Scientist: The target's only tryptophan sits in a helix at the site in question, on an excisionase family DNA binding protein from Rhodobacterales. The binder is a nanobody, numbered sequentially rather than by an antibody scheme.

The target: MEQFDDMLTPREWCKKLQKSGAIISERALRTKAREHGQFYALGRAMMLSADHVEKLLTLDAANSKRAD

The starting nanobody: EVQLVESGGGLVQPGGSLRLSCAASGVNSGLSVMGWFRQAPGKGREFVATHQRFLNRYRTNYADSVKGRFTISRDNAGNSVYLQMNSLRAEDTAVYYCLFRRLTFAPNPSETQYWGQGTQVTVSS

Predicted starting complex, target first:
Amino acid sequence: MEQFDDMLTPREWCKKLQKSGAIISERALRTKAREHGQFYALGRAMMLSADHVEKLLTLDAANSKRAD
Amino acid sequence: EVQLVESGGGLVQPGGSLRLSCAASGVNSGLSVMGWFRQAPGKGREFVATHQRFLNRYRTNYADSVKGRFTISRDNAGNSVYLQMNSLRAEDTAVYYCLFRRLTFAPNPSETQYWGQGTQVTVSS
Repeated sequence: MEQFDDMLTPREWCKKLQKSGAIISERALRTKAREHGQFYALGRAMMLSADHVEKLLTLDAANSKRAD
Repeated sequence: EVQLVESGGGLVQPGGSLRLSCAASGVNSGLSVMGWFRQAPGKGREFVATHQRFLNRYRTNYADSVKGRFTISRDNAGNSVYLQMNSLRAEDTAVYYCLFRRLTFAPNPSETQYWGQGTQVTVSS
């Protein structure tokens, strides 16, 4: 078991995900994270775990595909 | 351009097994969901199973009606997905559709979600 891997800023997450071929706006990631409460605050910084990012991407995609 | 090629459907007796395959081309599979939905006559398309890949992590999900009988898997490259269907029942009869979806916030579903043509599975004595 290893539930937690990375704790990165939204900018760092965007760079990491771009290496895997995903184009994700930092602004959209921050907005979605706040809307769904999927983040930790560390001082002034927003920090996202791998679980947070995966959940955000999954919630958005899952909600739209059934309305197809 | 993303293309999905499905195979493995057919006619089988109750209690039998089938293995569905779906090969995706034109994809980057590192942040994606692949999976299977099915549509029985006169019904809407229903979720069967998904394999979600997020970097070097993965997660599988199953509809309650298929848990313990169906197993979804994905090859090492992540471009093909498989559905092993065991202990088949008449109610599993449907057209099975392969899904590929990018994990992203893109607003246009036509750029992020793709469906195969469907393959018929018929379970009949």

How do the two meet?

Colleague: All structures and binding outcomes here are predictions from modeled interfaces, not measurements. In CDR2, the binder's F54 rests against target L17, A50, V53, E54 and L57, while its R57 forms salt bridges with target D51 and E54. In CDR3, F105 lies among target I24, A28, L29, K32, L56, L57 and D60. CDR1 meets the target around S20 and A22.

Scientist: What do L31V, Q52R and Q113E do?

Colleague: The design ranks higher and becomes the running best. Binder R52 replaces hydrogen bonds to target E54 and T58 with a salt bridge to E54, still touching T58. In CDR3, E113 pairs with target R66. The smaller V31 keeps target A22 but loses L17. Complementary charges plausibly help, though no substitution is isolated.

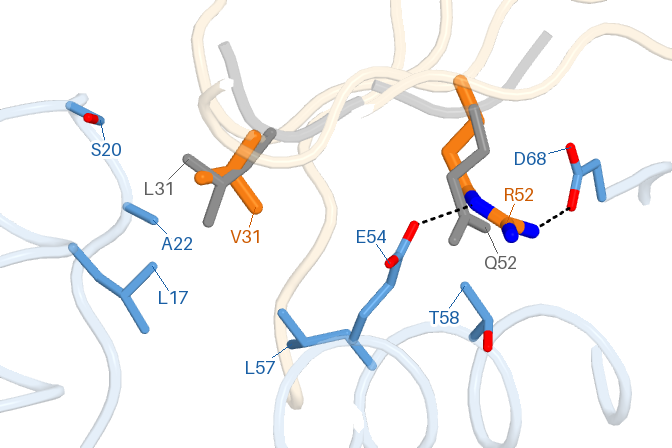
L31V and Q52R near target L17, A22, E54 and T58, with old side chains gray, new ones orange and target residues blue. Here and below, any dashes link polar atoms that lie close in one sampled model; the text goes by what most predictions agree on, which may be fewer bonds.

Scientist: On that design, what about S29N, G30K and V33I in CDR1?

Colleague: It ranks about the same, so the running best stays. Binder N29 and K30, where there was only a graze of target S20, hydrogen bond to the backbones of target G21 and S20. However, binder N28 loses S20, and position 33 has no steady contact either way. Gains and losses may cancel.

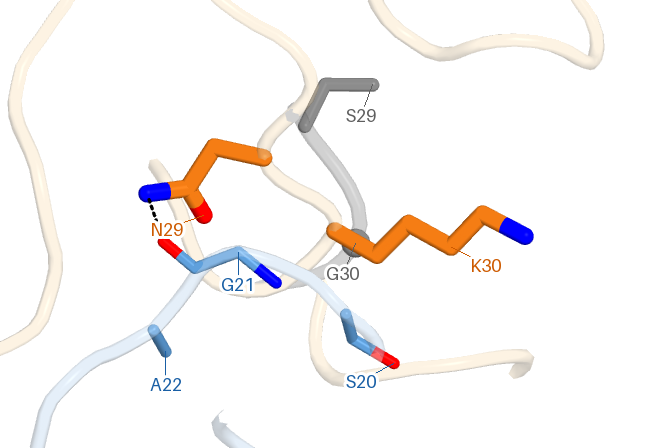
S29N and G30K beside target S20, G21 and A22.

Scientist: And F54Y, L55T and R101N?

Colleague: Far lower, with no reliable placement on the target. Binder F54 and L55 both covered target L17, and R101 bonded to the backbone of target A67. Adding hydroxyls against a largely nonpolar patch may be costly.

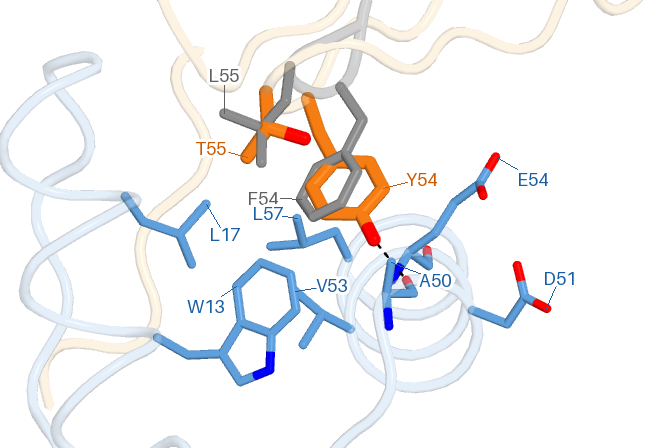
F54Y and L55T with target W13, L17, V53 and L57.

Scientist: How does the step with N28T, R53Q and E113L fare?

Colleague: That ranks lower. Binder N28 lay against target S20 and G21, whereas T28 only brushes S20. Position 53 stays out of steady contact. Uncharged L113 cannot keep the salt bridge to target R66, a plausible cost.

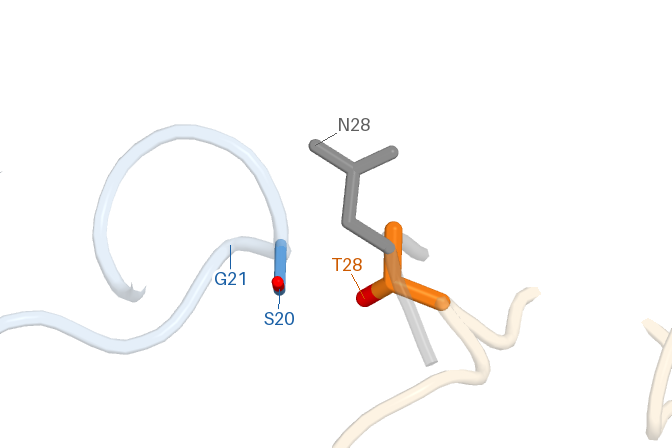
N28T next to target S20 and G21.

Scientist: Suppose the substitutions are R52N, R57L and F105N.

Colleague: The ranking falls far lower, and no dependable complex emerges. The binder gives up both arginines that paired with target E54, and puts a small polar amide where a ring met target I24, L29 and L56. Any of these could matter.

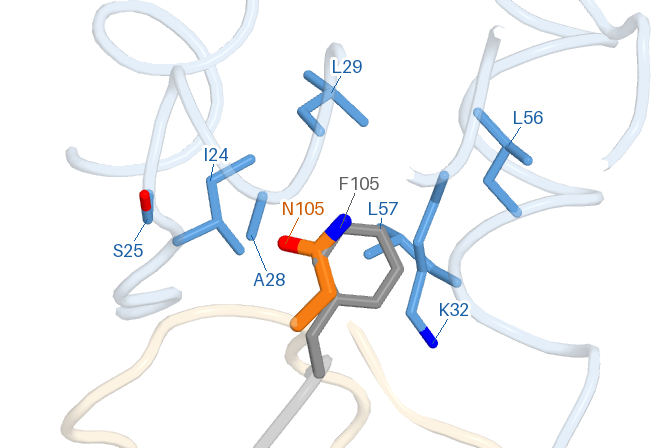
F105N among target I24, L29, L56 and L57.

Scientist: What comes of N28Y, V31I and T50N?

Colleague: A lower ranking. Binder Y28 keeps target S20 and G21, I31 trades target A22 for L17 and S20, and N50 in CDR2 gains a hydrogen bond to the backbone of target A67. These contacts don't explain the drop.

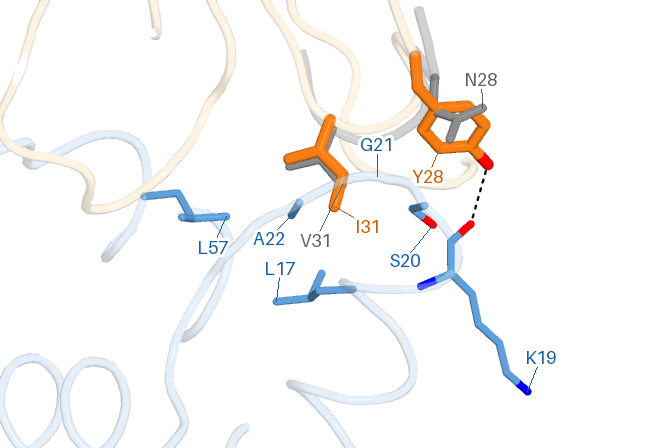
V31I and N28Y near target L17, S20, G21 and A22.

Scientist: What about R52Q, N56K and A106S?

Colleague: This design ranks lower. Binder Q52 hydrogen bonds to target E54 and T58 again, without the salt bridge. Neither of the other positions has steady contact before or after, which suggests that the positive charge at 52 is useful.

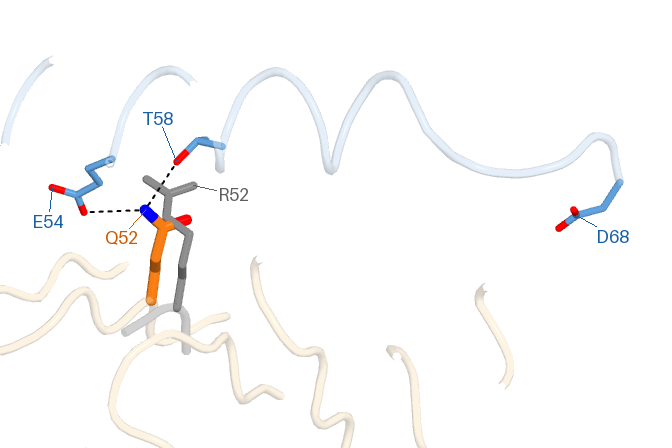
R52Q facing target E54, T58 and D68.

Scientist: And V33L, R52T and T104S?

Colleague: They rank far lower, without a trustworthy binding position. Binder V33 had no steady contact, and T104 only skimmed target I23, I24 and L57. Losing the charge opposite target E54 is a suspect, though changes in loop shape could contribute.

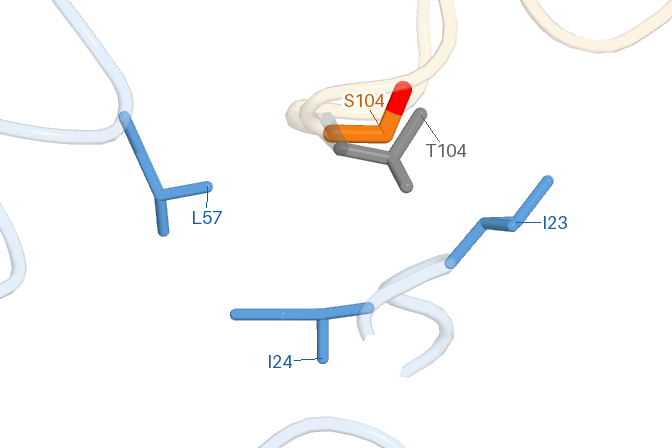
T104S near target I23, I24 and L57.

Scientist: Where do R52K, L55T and F105M land?

Colleague: Far lower, and the placement is uncertain. Lysine keeps the charge that faced target E54, but the binder also loses the leucine against target K16 and L17 and the ring against L29 and L56. Lysine alone cannot be judged here.

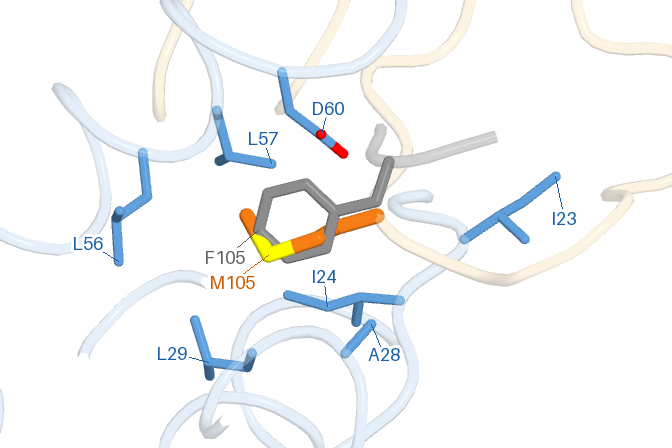
F105M amid target I24, L29, L56 and L57.

Scientist: How about N28D, R52I and E113D?

Colleague: The design ranks lower, and the nanobody shifts. Binder I52 touches target T58 and A61 but cannot pair with E54. D113 loses target R66, perhaps because aspartate is shorter, and D28 keeps only target G21. The lost salt bridges offer a likely explanation.

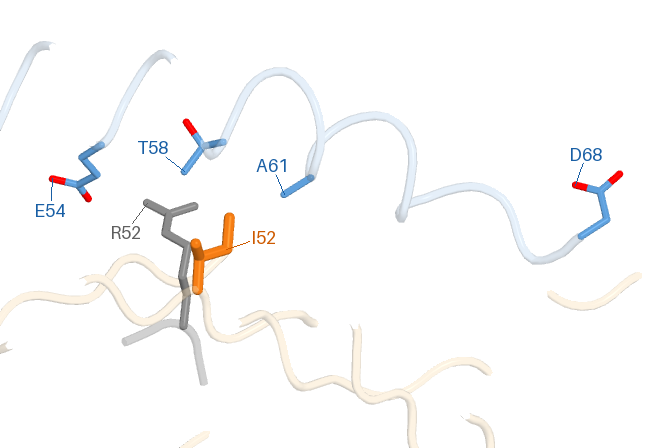
R52I with target E54, T58 and A61.

Scientist: What happens with S29F, V31L and R52L?

Colleague: It ranks far lower, with no convincing fit. Binder L31 was already tolerated at the start, so suspicion falls more on the bulky ring where S29 grazed target S20, or on a nonpolar leucine opposite target E54.

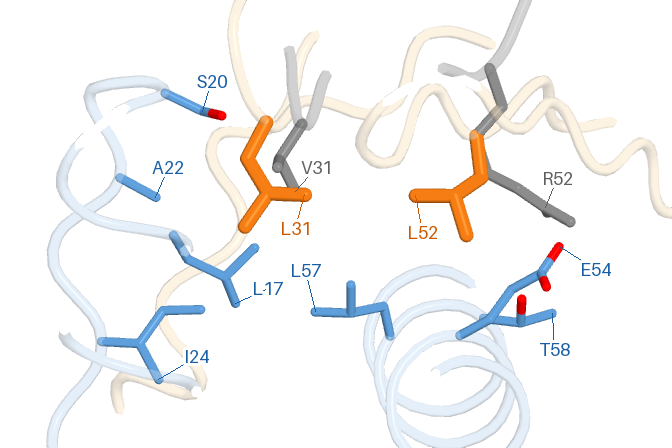
V31L and R52L near target L17, A22, E54 and T58.

Scientist: Take F54Y, R57Y and L103F.

Colleague: That step ranks lower, with the binder displaced. Its Y54 keeps target L57 and gains T58 but leaves L17, A50, V53 and E54. Y57 touches target E54 without a charge, and binder R52 loses its salt bridge too. F103 in CDR3 sits more closely against target A22, I24 and L57, apparently not enough to compensate.

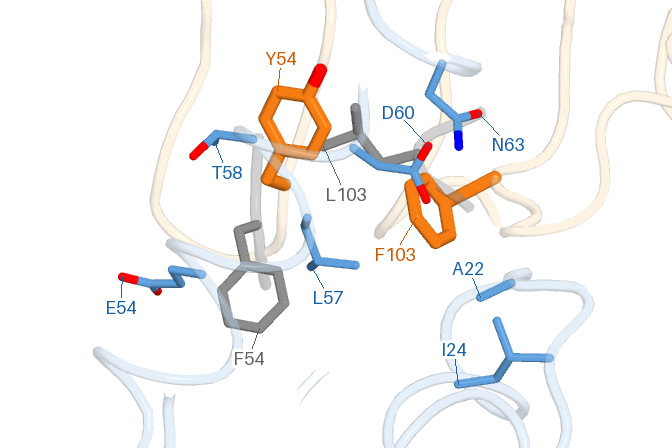
F54Y and L103F with target A22, I24, L57 and T58.

Scientist: And G30S, F54L and F105M?

Colleague: The result ranks far lower and yields no credible complex. Binder G30 scarcely met target S20, but both phenylalanines had broad contacts, on either side of target L57. The replacements remain hydrophobic, so ring size and shape may matter.

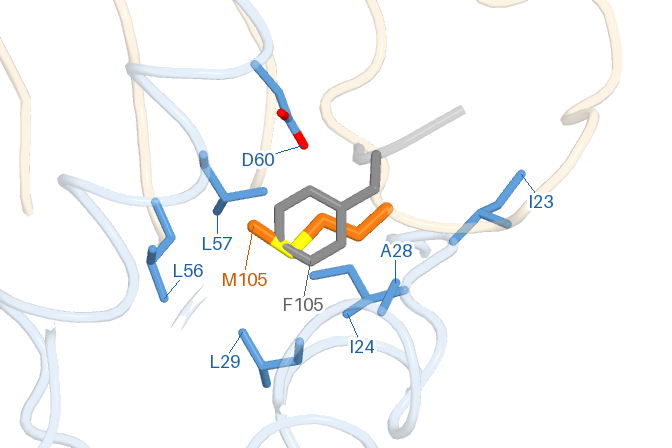
F105M beside target I24, A28, L29 and L57.

Scientist: What of F54L, R57H and E113Y?

Colleague: Again far lower, with no settled placement. The binder loses the ring over target L17 and V53, along with the charges that paired with target D6, D51, E54 and R66. Histidine is short and mostly neutral, probably a poor stand-in for arginine.

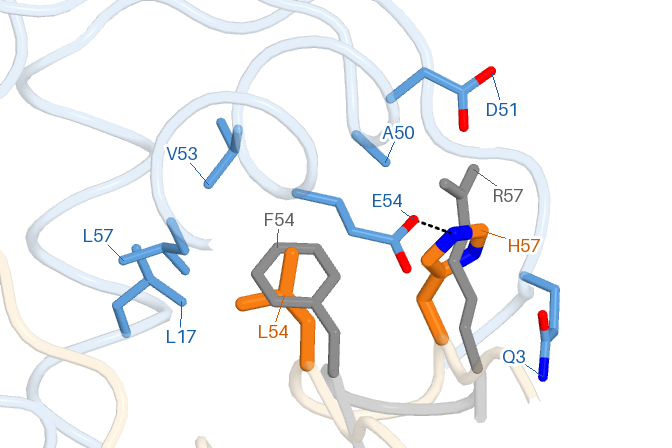
F54L and R57H near target L17, D51, V53 and E54.

Scientist: How do N28T, R57W and F105L compare?

Colleague: They rank far lower, and the binder moves. Its T28 and L105 touch the same target residues as their predecessors. W57 keeps target A50 but loses the salt bridges, although binder R59 picks up target E54. That points toward the lost charge, without excluding a looser leucine fit.

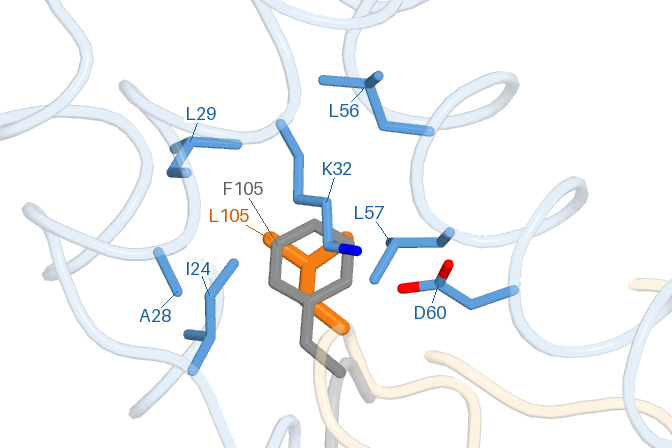
F105L among target I24, L29, K32 and L56.

Scientist: What follows from F54D, R101Y and E113P?

Colleague: A far lower ranking and no reliable docking. Binder D54 would put a negative charge on a nonpolar patch beside target E54, which is probably unfavorable. The side chains that bonded to target A67 and R66 go too, and proline may bend CDR3.

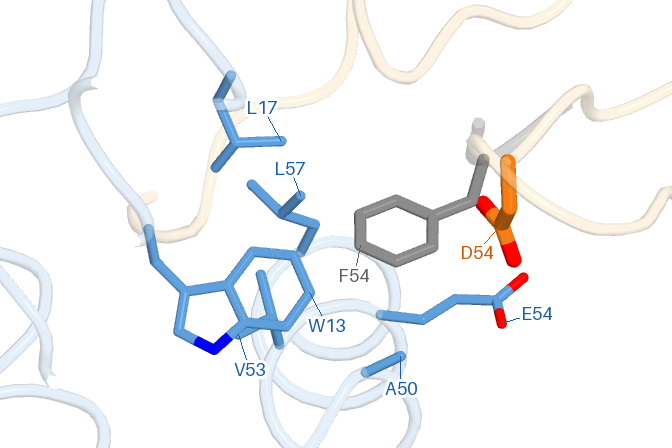
F54D laid onto the earlier design's pose, with target W13, L17, V53 and E54.

Scientist: And N28T, S29N and S32N, all in CDR1?

Colleague: This ranks higher, and all three carry into the new running best. Binder T28 lets go of target S20 and G21, while N29 settles against G21 and A22. Binder G30 gains a backbone hydrogen bond with target S20, and R57 bonds to the backbone of target A50. Position 32 remains without steady contact. The loop may sit better as a whole, since N28T and S29N each appeared earlier without a gain.

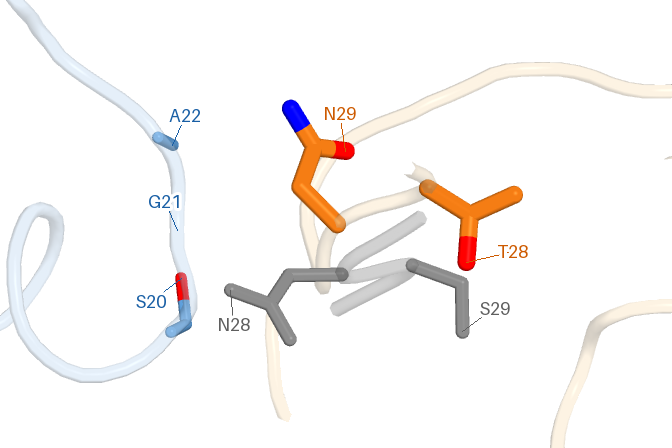
S29N and N28T alongside target S20, G21 and A22.

Scientist: From there, what do V31P, R57K and F105L give?

Colleague: The design ranks far lower, in a shifted position. Binder P31 swaps target A22 for L17 and L57. K57 keeps salt bridges to target D51 and E54 but loses A50. L105 leaves target I24 and A28 despite new backbone bonds nearby. Preserving charge and hydrophobicity seems insufficient when shapes change.

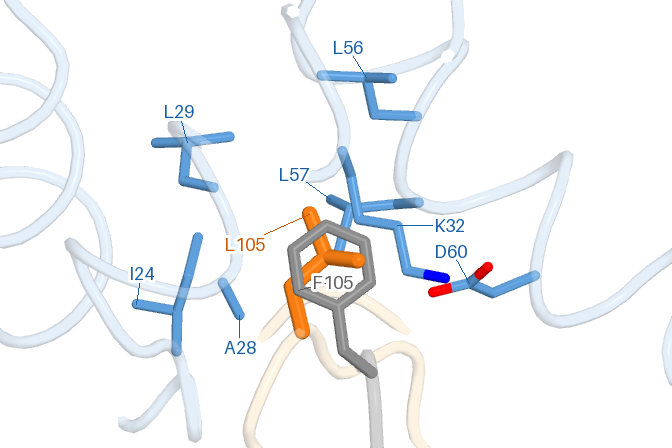
F105L with target I24, A28, L29 and D60.

Scientist: What about G30K, R53Q and T112K?

Colleague: It ranks higher and becomes the running best. Binder K30 keeps the backbone bond to target S20 and adds packing there. Q53, like the arginine before it, has no steady contact, and K112 in CDR3 now grazes target A62 and N63. Binder T50 also gains a bond to the backbone of target A67. G30K and R53Q appeared in earlier steps without a gain, so the credit stays shared.

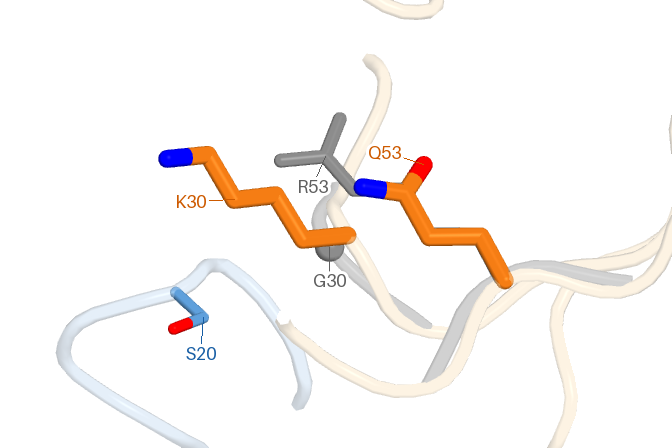
G30K and R53Q, shown with target S20.

Scientist: Which design is best overall?

Colleague: That one. It carries N28T, S29N, G30K, L31V, S32N, Q52R, R53Q, T112K and Q113E, and ranks far higher than the start, with moderate confidence in its predicted interface.

Its sequence: EVQLVESGGGLVQPGGSLRLSCAASGVTNKVNVMGWFRQAPGKGREFVATHRQFLNRYRTNYADSVKGRFTISRDNAGNSVYLQMNSLRAEDTAVYYCLFRRLTFAPNPSEKEYWGQGTQVTVSS

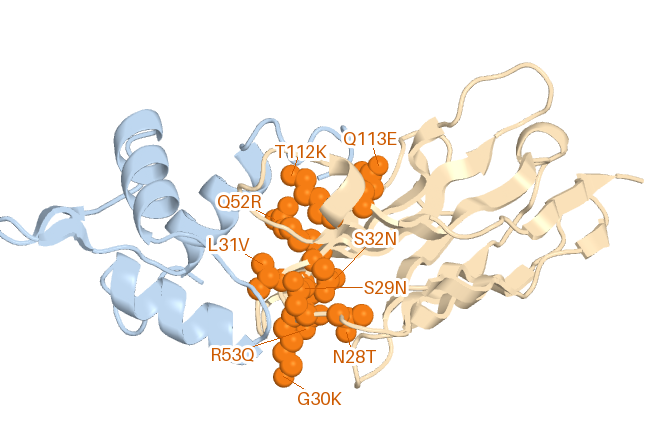
The whole final complex, with the target pale blue, the binder pale orange and side chains that differ from the start as orange spheres.

Scientist: So what does this target want from a binder?

Colleague: The predictions favor phenylalanine on two hydrophobic patches: binder F54 against the target's tryptophan, W13, and its L17, V53 and L57, and binder F105 against target I24, A28, L29 and L56. Binder L55 adds cover over target L17. They also favor arginines at binder 52 and 57, facing the acidic target E54 and D51, and a CDR1 with N29, K30 and V31 that follows the target loop from S20 to A22.

Glutamate at binder 113 is worth keeping, though its salt bridge is not among the final contacts. Designs that replace either phenylalanine or either arginine consistently rank lower, even with similar side chains, so such swaps are best avoided. Since substitutions always come in groups, each of these preferences remains an inference.